Biochemist: The target is the HTH-type transcriptional regulator immR from Eubacteriales, or a domain of it: MTKLPERLRLLRKERHMTQAETAQAMEMVYITYRRYETGEREPDASTLVRMADFYQVTLDYLVGRSEKRS

The starting binder is an antibody Fv: VH: EVQLVESGGGLVKPGGSLRLSCAASGFTVGDDNMHWVRQTPEKRLEWVATIFMGIGPKYFPDSVKGRFTISRDNAKNSLYLQMNSLRAEDTAVYYCARVSLEKTPYGWRLNVVWGQGTTVTVSS VL: DIVMTQTPLSLSVTPGQPASISCKSSQRLEDGDGYTYLNWYLQKPGQSPQLLIYYASNRESGVPDRFSGSGSGTDFTLKISRVEAEDVGVYYCMQSLQLPYTFGGGTKVEIK

Predicted starting complex, target first:
Amino acid sequence: MTKLPERLRLLRKERHMTQAETAQAMEMVYITYRRYETGEREPDASTLVRMADFYQVTLDYLVGRSEKRS
Amino acid sequence: EVQLVESGGGLVKPGGSLRLSCAASGFTVGDDNMHWVRQTPEKRLEWVATIFMGIGPKYFPDSVKGRFTISRDNAKNSLYLQMNSLRAEDTAVYYCARVSLEKTPYGWRLNVVWGQGTTVTVSS
Amino acid sequence: DIVMTQTPLSLSVTPGQPASISCKSSQRLEDGDGYTYLNWYLQKPGQSPQLLIYYASNRESGVPDRFSGSGSGTDFTLKISRVEAEDVGVYYCMQSLQLPYTFGGGTKVEIK
Repeated sequence: MTKLPERLRLLRKERHMTQAETAQAMEMVYITYRRYETGEREPDASTLVRMADFYQVTLDYLVGRSEKRS
Repeated sequence: EVQLVESGGGLVKPGGSLRLSCAASGFTVGDDNMHWVRQTPEKRLEWVATIFMGIGPKYFPDSVKGRFTISRDNAKNSLYLQMNSLRAEDTAVYYCARVSLEKTPYGWRLNVVWGQGTTVTVSS
Repeated sequence: DIVMTQTPLSLSVTPGQPASISCKSSQRLEDGDGYTYLNWYLQKPGQSPQLLIYYASNRESGVPDRFSGSGSGTDFTLKISRVEAEDVGVYYCMQSLQLPYTFGGGTKVEIK
């Protein structure tokens, strides 16, 4: 289990967004995004890159291998 | 102090275009989700455009999709609404709005700051 | 779009009497973080809308405690325990769960 669910929730709340809004902004199905935040589903690599690009953070930060966002 | 000042409203004929501006101060426009909201003469409130922070995906309800465009200029700290193919039902007061988080005893909640509005009248 | 149905369309209230406004949404206003994304706004004559209640029941700073919000799921209520002259205006419920954010049709509150 990575830190991805925790990091996704943190970044979303910092940007003033609901889970539904975040899915809309990332062009994802709502229930799929919600499952990423709970850890019920892990994204594939291309989806991870899209998340990192959206939040402007590194992949290592997203998955918890680094505490540095950039 | 956060402030939003809208401008560019006026009288325009159906089928015409207008560009609304929103000058922001007290925050950086690219760091928050920014929106346009309108209030019709019947006092209905309608959300008409959103630009998300960061790389800036945009959202429009079906009523204006394809006719309205939202943009921002971070260097001028400004938000814009380009309105094309205007119709009589687009007559409204247009508000620029910033959505941010504010800390409360119950956690973080949405804080919406509204400008004073600019009036658009679409009439023959 | 999430449809917000607000009743009544208007209220004429004797000063000091209670008022109650209903708002129904076409779907639940909760997401997975446990918050209910239902807000109440008051637009006083000649002013921009101002926030009264967020997360269905939490009063915004500076809002008198005679205002209370309740409800969950799809059914929400705003109550004013004792209406005062300064409470005149149009009240709106608004969902901020998903875009486009949508408002109820408004409830005009007047003093008789």

How does it sit on the target?

Structural biologist: All structures and binding effects here are computed, so however reasonable they look, none is a measurement. Numbering runs sequentially along each chain; binder residues carry VH or VL, and unprefixed residues are the target's.

VH N33 hydrogen-bonds to the backbone of R15. CDR-H2 rests against R15, M17, A25 and F54, while CDR-H3 meets H16 in a target loop. CDR-L1 contacts T18 and Q19 and forms a salt bridge with R12, and CDR-L3 hydrogen-bonds to T18, E21 and Q24. This design is our initial template, meaning the best so far, against which each trial is compared.

Biochemist: What happens with VH F52→L and VL G32→L?

Structural biologist: The pair scores below the template. VH F52 lies against M17 and A25, and the backbone of VL G32 hydrogen-bonds to Q19. The variant cannot be placed reliably, so its contacts are unknown. Leucine may crowd the CDR-L1 loop where glycine fits, but either substitution could be responsible.

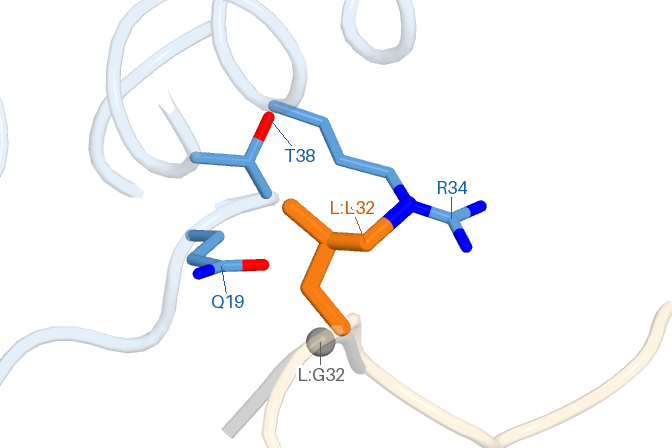
VL G32→L near target Q19, R34 and T38, with the old side chain gray, the new one orange and target residues blue. Here and below, any dashes link polar atoms that lie close in one sampled model; the discussion ignores those that don't recur across predictions.

Biochemist: And VH I55→N, in CDR-H2?

Structural biologist: It scores level with the template, which stays. Isoleucine only grazes target D53, F54 and Q56, and asparagine grazes just Q56, so there seems little packing to lose. A salt bridge appears between VL D33 and K13 without a net benefit.

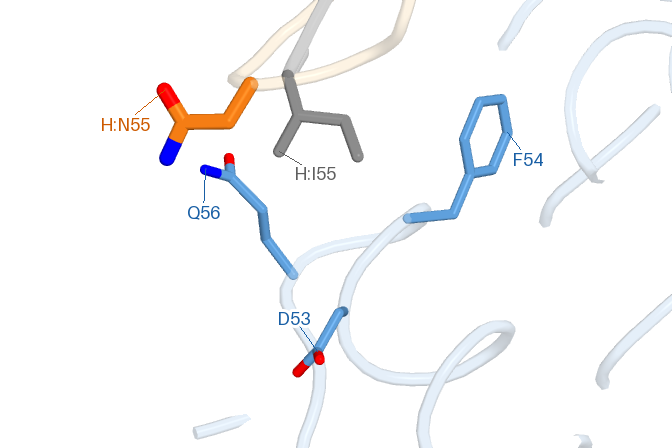
VH I55→N beside target D53, F54 and Q56.

Biochemist: What about VL D31→Y, in CDR-L1?

Structural biologist: That is predicted to destabilize the complex severely. The aspartate sits against Q19 and hydrogen-bonds to its backbone; with tyrosine, no dependable binding arrangement emerges. A short carboxylate suits a backbone amide, and a bulky ring probably cannot reproduce that fit.

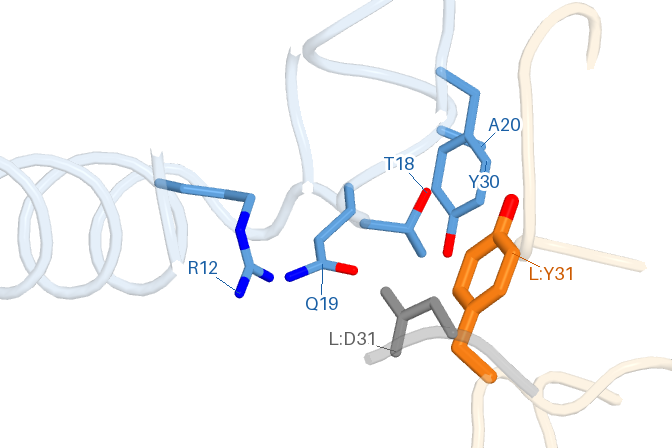
VL D31→Y among target R12, T18, Q19, A20 and Y30.

Biochemist: How do VH N33→D and VL D31→T fare together?

Structural biologist: They score far below the template. The original residues hydrogen-bond to the target backbone, at R15 and Q19 respectively, and the variant's placement is uncertain. Aspartate lacks asparagine's donor group, while threonine lacks aspartate's charge and reach. Either loss could matter.

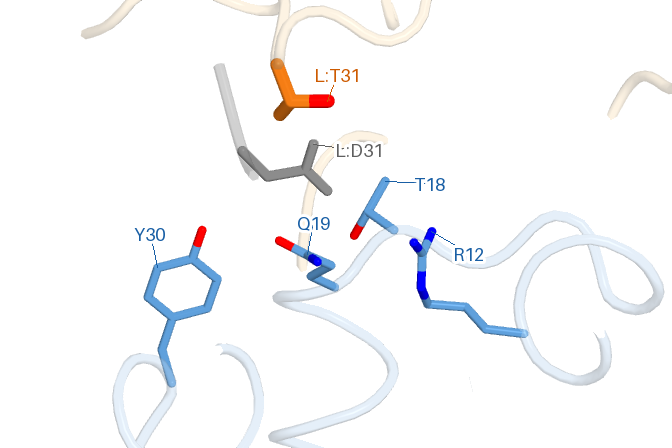
VL D31→T with target R12, T18, Q19 and Y30.

Biochemist: What of VH L101→S with VL L99→Y, in the CDR3 loops?

Structural biologist: The combination is computed to be neutral and is not kept. VH L101 has packing and a backbone hydrogen bond with H16, whereas serine only brushes K13 and H16. VL Y99 leans on E21 but loses the leucine's backbone bond to Q24. New packing elsewhere may compensate: VH Y59 on Q24, VH V99 on H16 and VH W108 on K13.

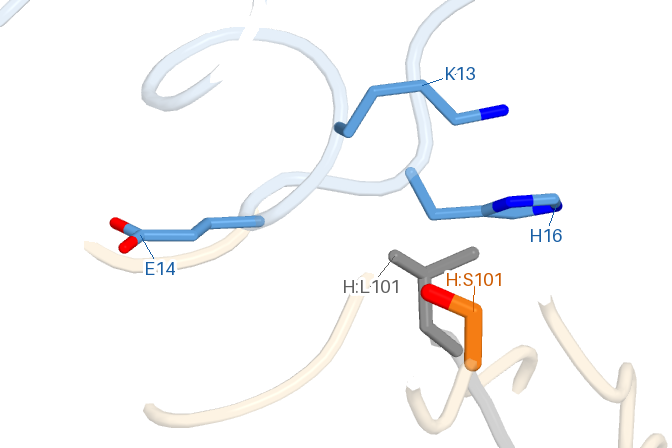
VH L101→S near target K13, E14 and H16.

Biochemist: And VH F52→R alone?

Structural biologist: It scores about the same, so the template stands. Arginine keeps the contact with M17, presumably through its long aliphatic stem, and trades A25 packing for a salt bridge with E21. Other contacts form, but VH P57 leaves F54 and VH L110 leaves H16, so gains and losses may cancel.

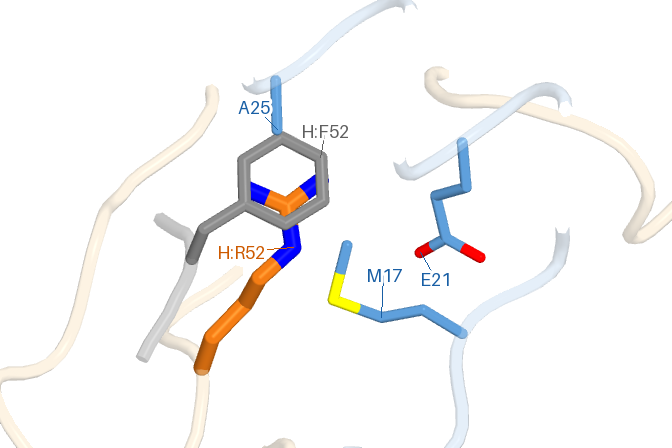
VH F52→R beside target M17, E21 and A25.

Biochemist: What does VH S100→L do in CDR-H3?

Structural biologist: Predicted stability is essentially unchanged. Serine and leucine both merely skim H16, so the added hydrophobic bulk appears to find nothing to fill.

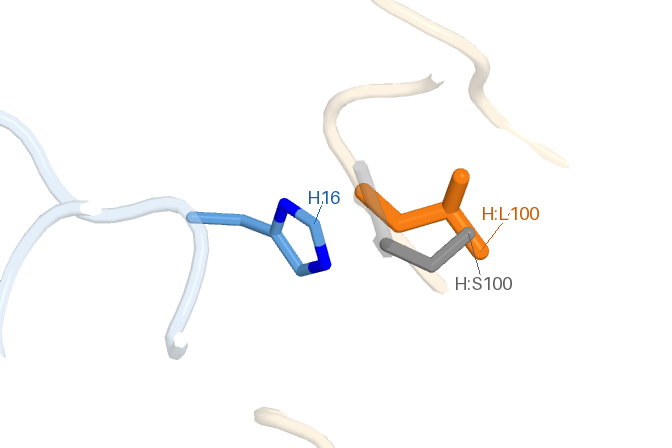
VH S100→L near target H16.

Biochemist: And VH S100→T?

Structural biologist: This too scores alongside the template, and serine stays. Threonine has no consistent contact with the target, and VH L110 loses its packing against H16. The position seems to contribute little with any of these side chains.

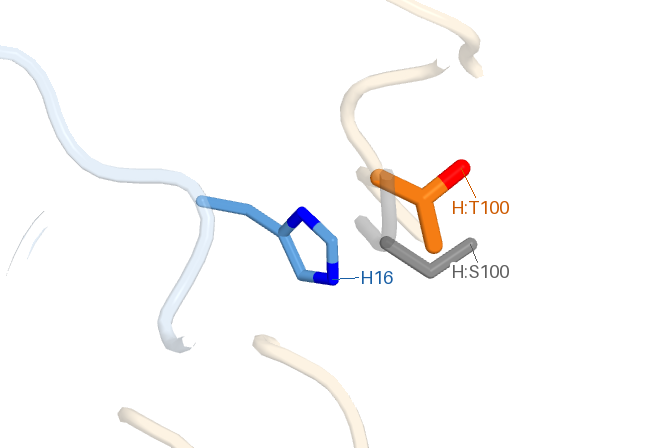
VH S100→T near target H16.

Biochemist: How about VH M53→L with VH I55→L?

Structural biologist: They are computed to make no real difference and are not adopted. VH L53 lies against R15 as methionine does, and VH L55 keeps the same glancing approach to target D53, F54 and Q56. These conservative substitutions apparently preserve the fit without adding to it.

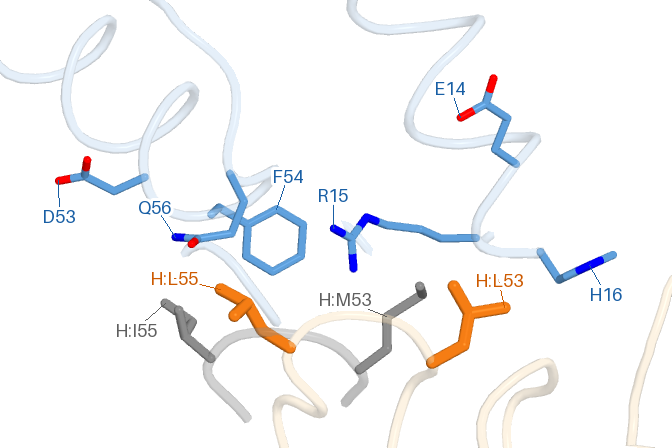
VH M53→L and VH I55→L with target E14, R15, H16, D53, F54 and Q56.

Biochemist: What comes of VH G54→K and VL Q98→I?

Structural biologist: This pair is predicted to stabilize the complex and becomes the template. In CDR-L3, glutamine only brushes A20, E21 and Q24, whereas isoleucine settles against A20 and Q24. A branched hydrocarbon plausibly suits the methyl and methylene groups on that helix. In CDR-H2, lysine just reaches R15, where glycine has no lasting contact.

Elsewhere, VH M53 gains H16, VH Y59 gains Q24 and the VL G32 backbone bonds to Y30, while VH F52 loses A25 and VH L110 loses H16. The trial cannot apportion credit between the substitutions.

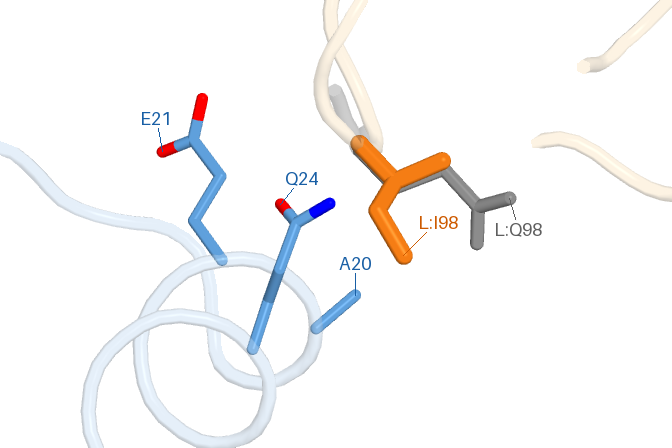
VL Q98→I beside target A20, E21 and Q24.

Biochemist: On that template, what does VH M53→D do?

Structural biologist: It is computed to be unfavorable. Methionine lies across R15 and H16; aspartate replaces that packing with a salt bridge to R15, and the backbone bond from VH L101 to H16 disappears. Pairing charges apparently does not repay the lost nonpolar contact and the cost of stripping water from a carboxylate.

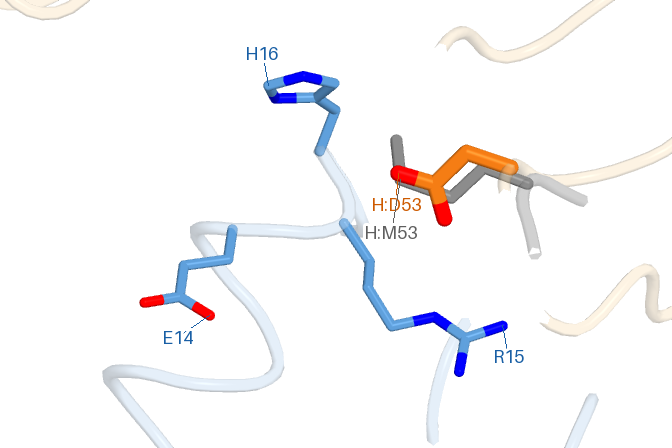
VH M53→D near target E14, R15 and H16.

Biochemist: And VH I55→Q?

Structural biologist: That scores above the template and is carried forward. Isoleucine, which in this background rests against Q56, gives way to a glutamine that hydrogen-bonds to it. Since the shorter asparagine is neutral in the starting background, reach may matter as well as polarity.

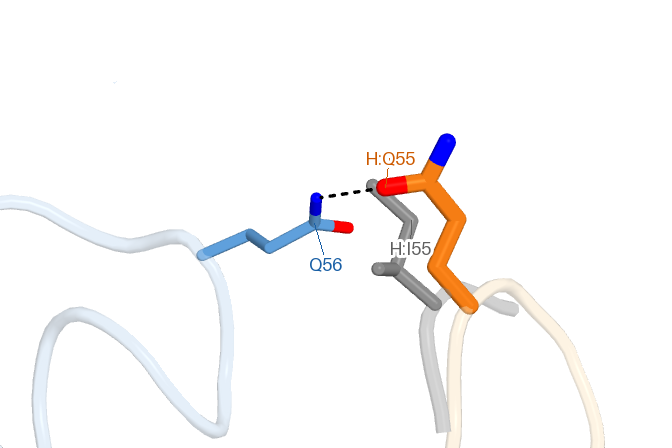
VH I55→Q beside target Q56.

Biochemist: What about VH F52→R together with VH L101→K?

Structural biologist: The pair is computed to be favorable, and both join the template. Phenylalanine contacts M17 and E21 here, while arginine keeps only M17. Lysine hardly meets H16, giving up leucine's packing and backbone bond. VL D31 switches from hydrogen bonding to packing with Y30, VH N33 loses a bond to the H16 backbone, and VH W108 leaves K13.

These contacts do not explain the gain. Arginine alone is neutral on the starting design, but the background differs, so lysine cannot simply take the credit.

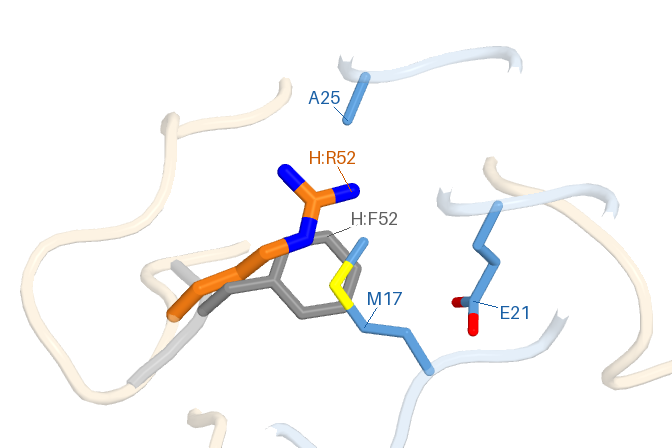
VH F52→R with target M17, E21 and A25.

Biochemist: How do VH M53→P and the reversion VL I98→Q turn out?

Structural biologist: They score far below the template. Packing dwindles to light touches at both sites: proline does not cover R15 and H16 as methionine does, and glutamine loosens the contact with A20 and Q24. VH N33 regains its bond to the H16 backbone, evidently not enough. Proline may also distort CDR-H2, though its effect is not isolated.

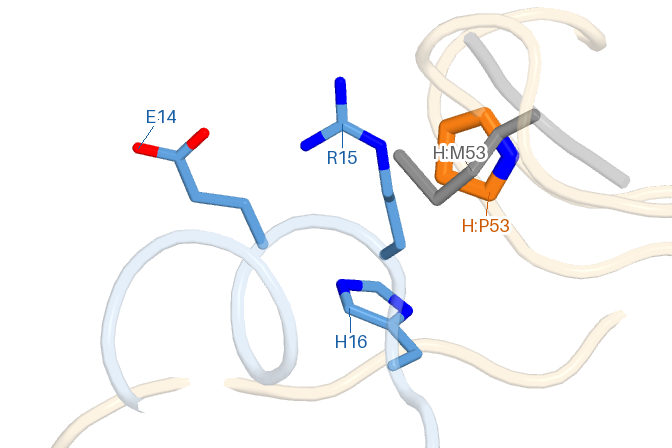
VH M53→P near target E14, R15 and H16.

Biochemist: And VH N33→G with VL Y37→L?

Structural biologist: A large destabilization of the complex is predicted, and no trustworthy placement results. Glycine removes the CDR-H1 side chain that bonds to the R15 backbone, and leucine removes the CDR-L1 ring that rests on T18. Either or both could be the cause.

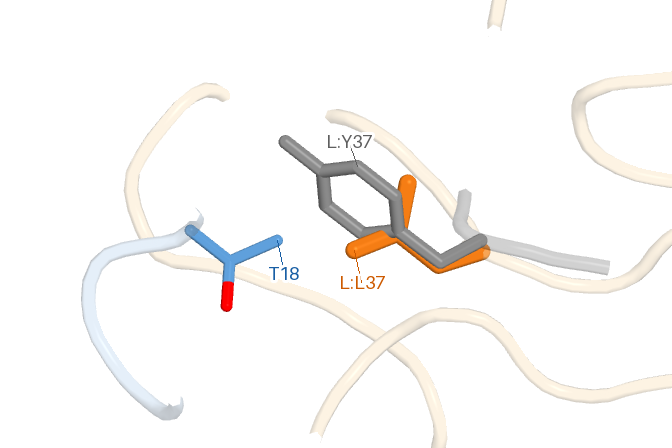
VL Y37→L beside target T18.

Biochemist: What happens with VH N33→W and VH P57→V?

Structural biologist: Together they are computed to be strongly unfavorable. Tryptophan reaches M17 and E21 but forfeits the R15 backbone bond, and valine only grazes target F54, where proline sits snugly. VH M53 also loses H16, and VH K54 loses R15. New contacts from VH Y59 to Q24 and VH K101 to H16 do not appear to make up for this.

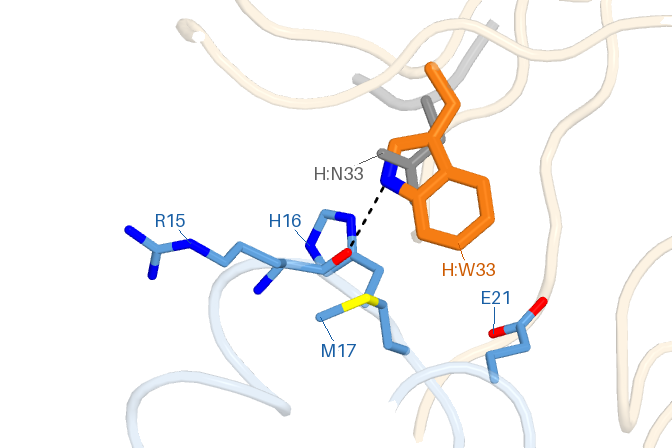
VH N33→W among target R15, H16, M17 and E21.

Biochemist: And VH N33→Y with VL L97→F?

Structural biologist: That variant scores far below the template. Tyrosine loses the R15 backbone bond and finds no stable partner. Phenylalanine retains leucine's backbone bond to T18 and its A20 contact, adding Y30. However, the binder shifts, and VH M53 and VH K54 lose their packing around R15, even as VH K101 gains a salt bridge with E21. Every trial replacing VH N33 scores far lower, which suggests it matters, although each includes another substitution.

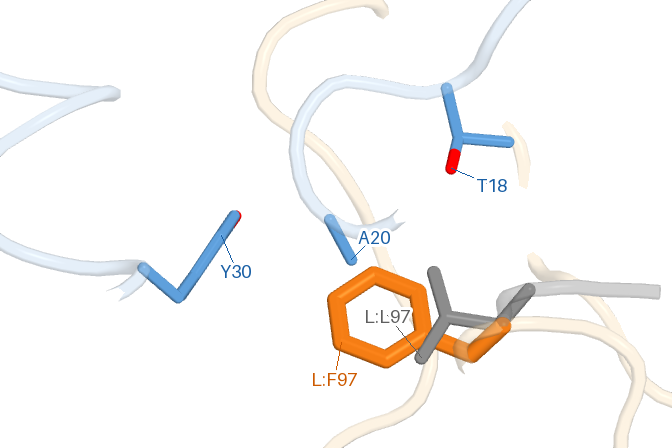
VL L97→F near target T18, A20 and Y30.

Biochemist: What about the reversion VH R52→F with VL L99→S?

Structural biologist: It is predicted to destabilize the complex, so the template stays. Phenylalanine keeps M17 and adds E21, while serine preserves the backbone bond to Q24. VH Y59 and VH K101 also gain contacts, so the contacts leave the decline unexplained, and neither substitution can be singled out.

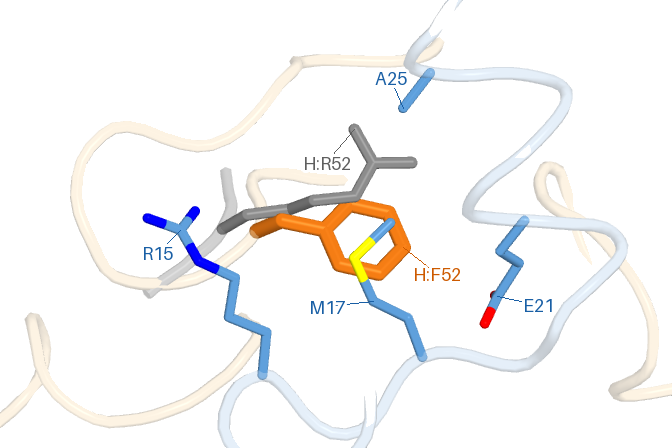
VH R52→F with target R15, M17, E21 and A25.

Biochemist: Which design is best overall?

Structural biologist: The one carrying VH F52→R, VH G54→K, VH I55→Q, VH L101→K and VL Q98→I. It scores far above the start, with a confidently predicted interface: VH: EVQLVESGGGLVKPGGSLRLSCAASGFTVGDDNMHWVRQTPEKRLEWVATIRMKQGPKYFPDSVKGRFTISRDNAKNSLYLQMNSLRAEDTAVYYCARVSKEKTPYGWRLNVVWGQGTTVTVSS VL: DIVMTQTPLSLSVTPGQPASISCKSSQRLEDGDGYTYLNWYLQKPGQSPQLLIYYASNRESGVPDRFSGSGSGTDFTLKISRVEAEDVGVYYCMQSLILPYTFGGGTKVEIK

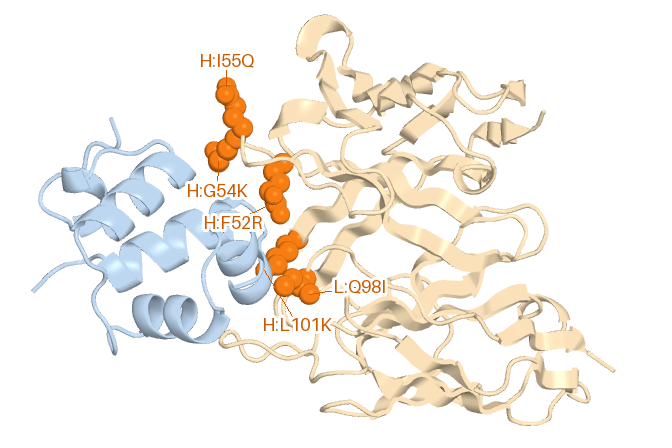
The whole final complex, with the target pale blue, the binder pale orange and side chains that differ from the start as orange spheres.

Biochemist: So what does this target want from a binder?

Structural biologist: The predictions favor short polar side chains that meet its backbone: aspartate at VL 31 for Q19 and, less directly shown, asparagine at VH 33 for R15. Around these they favor nonpolar packing, with methionine at VH 53 over R15 and H16, where leucine also seems tolerated. Glutamine at VH 55, near Q56, is the only gain traced to a single substitution. VL I98, against A20 and Q24, is favored together with VH K54, as is VH R52, on M17, together with VH K101.

The best design also retains VH P57 on F54, VL G32 at Q19, VL Y37 and VL L97 at T18, VL Y101 at E21, and VL D33 paired with R12, though close to the like-charged E37. VH 100 looks permissive.

The predictions argue against tyrosine at VL 31 and aspartate at VH 53 and, from paired substitutions, against replacing VH N33, enlarging VL G32 or putting proline at VH 53. They favor keeping the backbone hydrogen bonds and close packing along R15 to Q19 over trading them for a larger ring or a new salt bridge.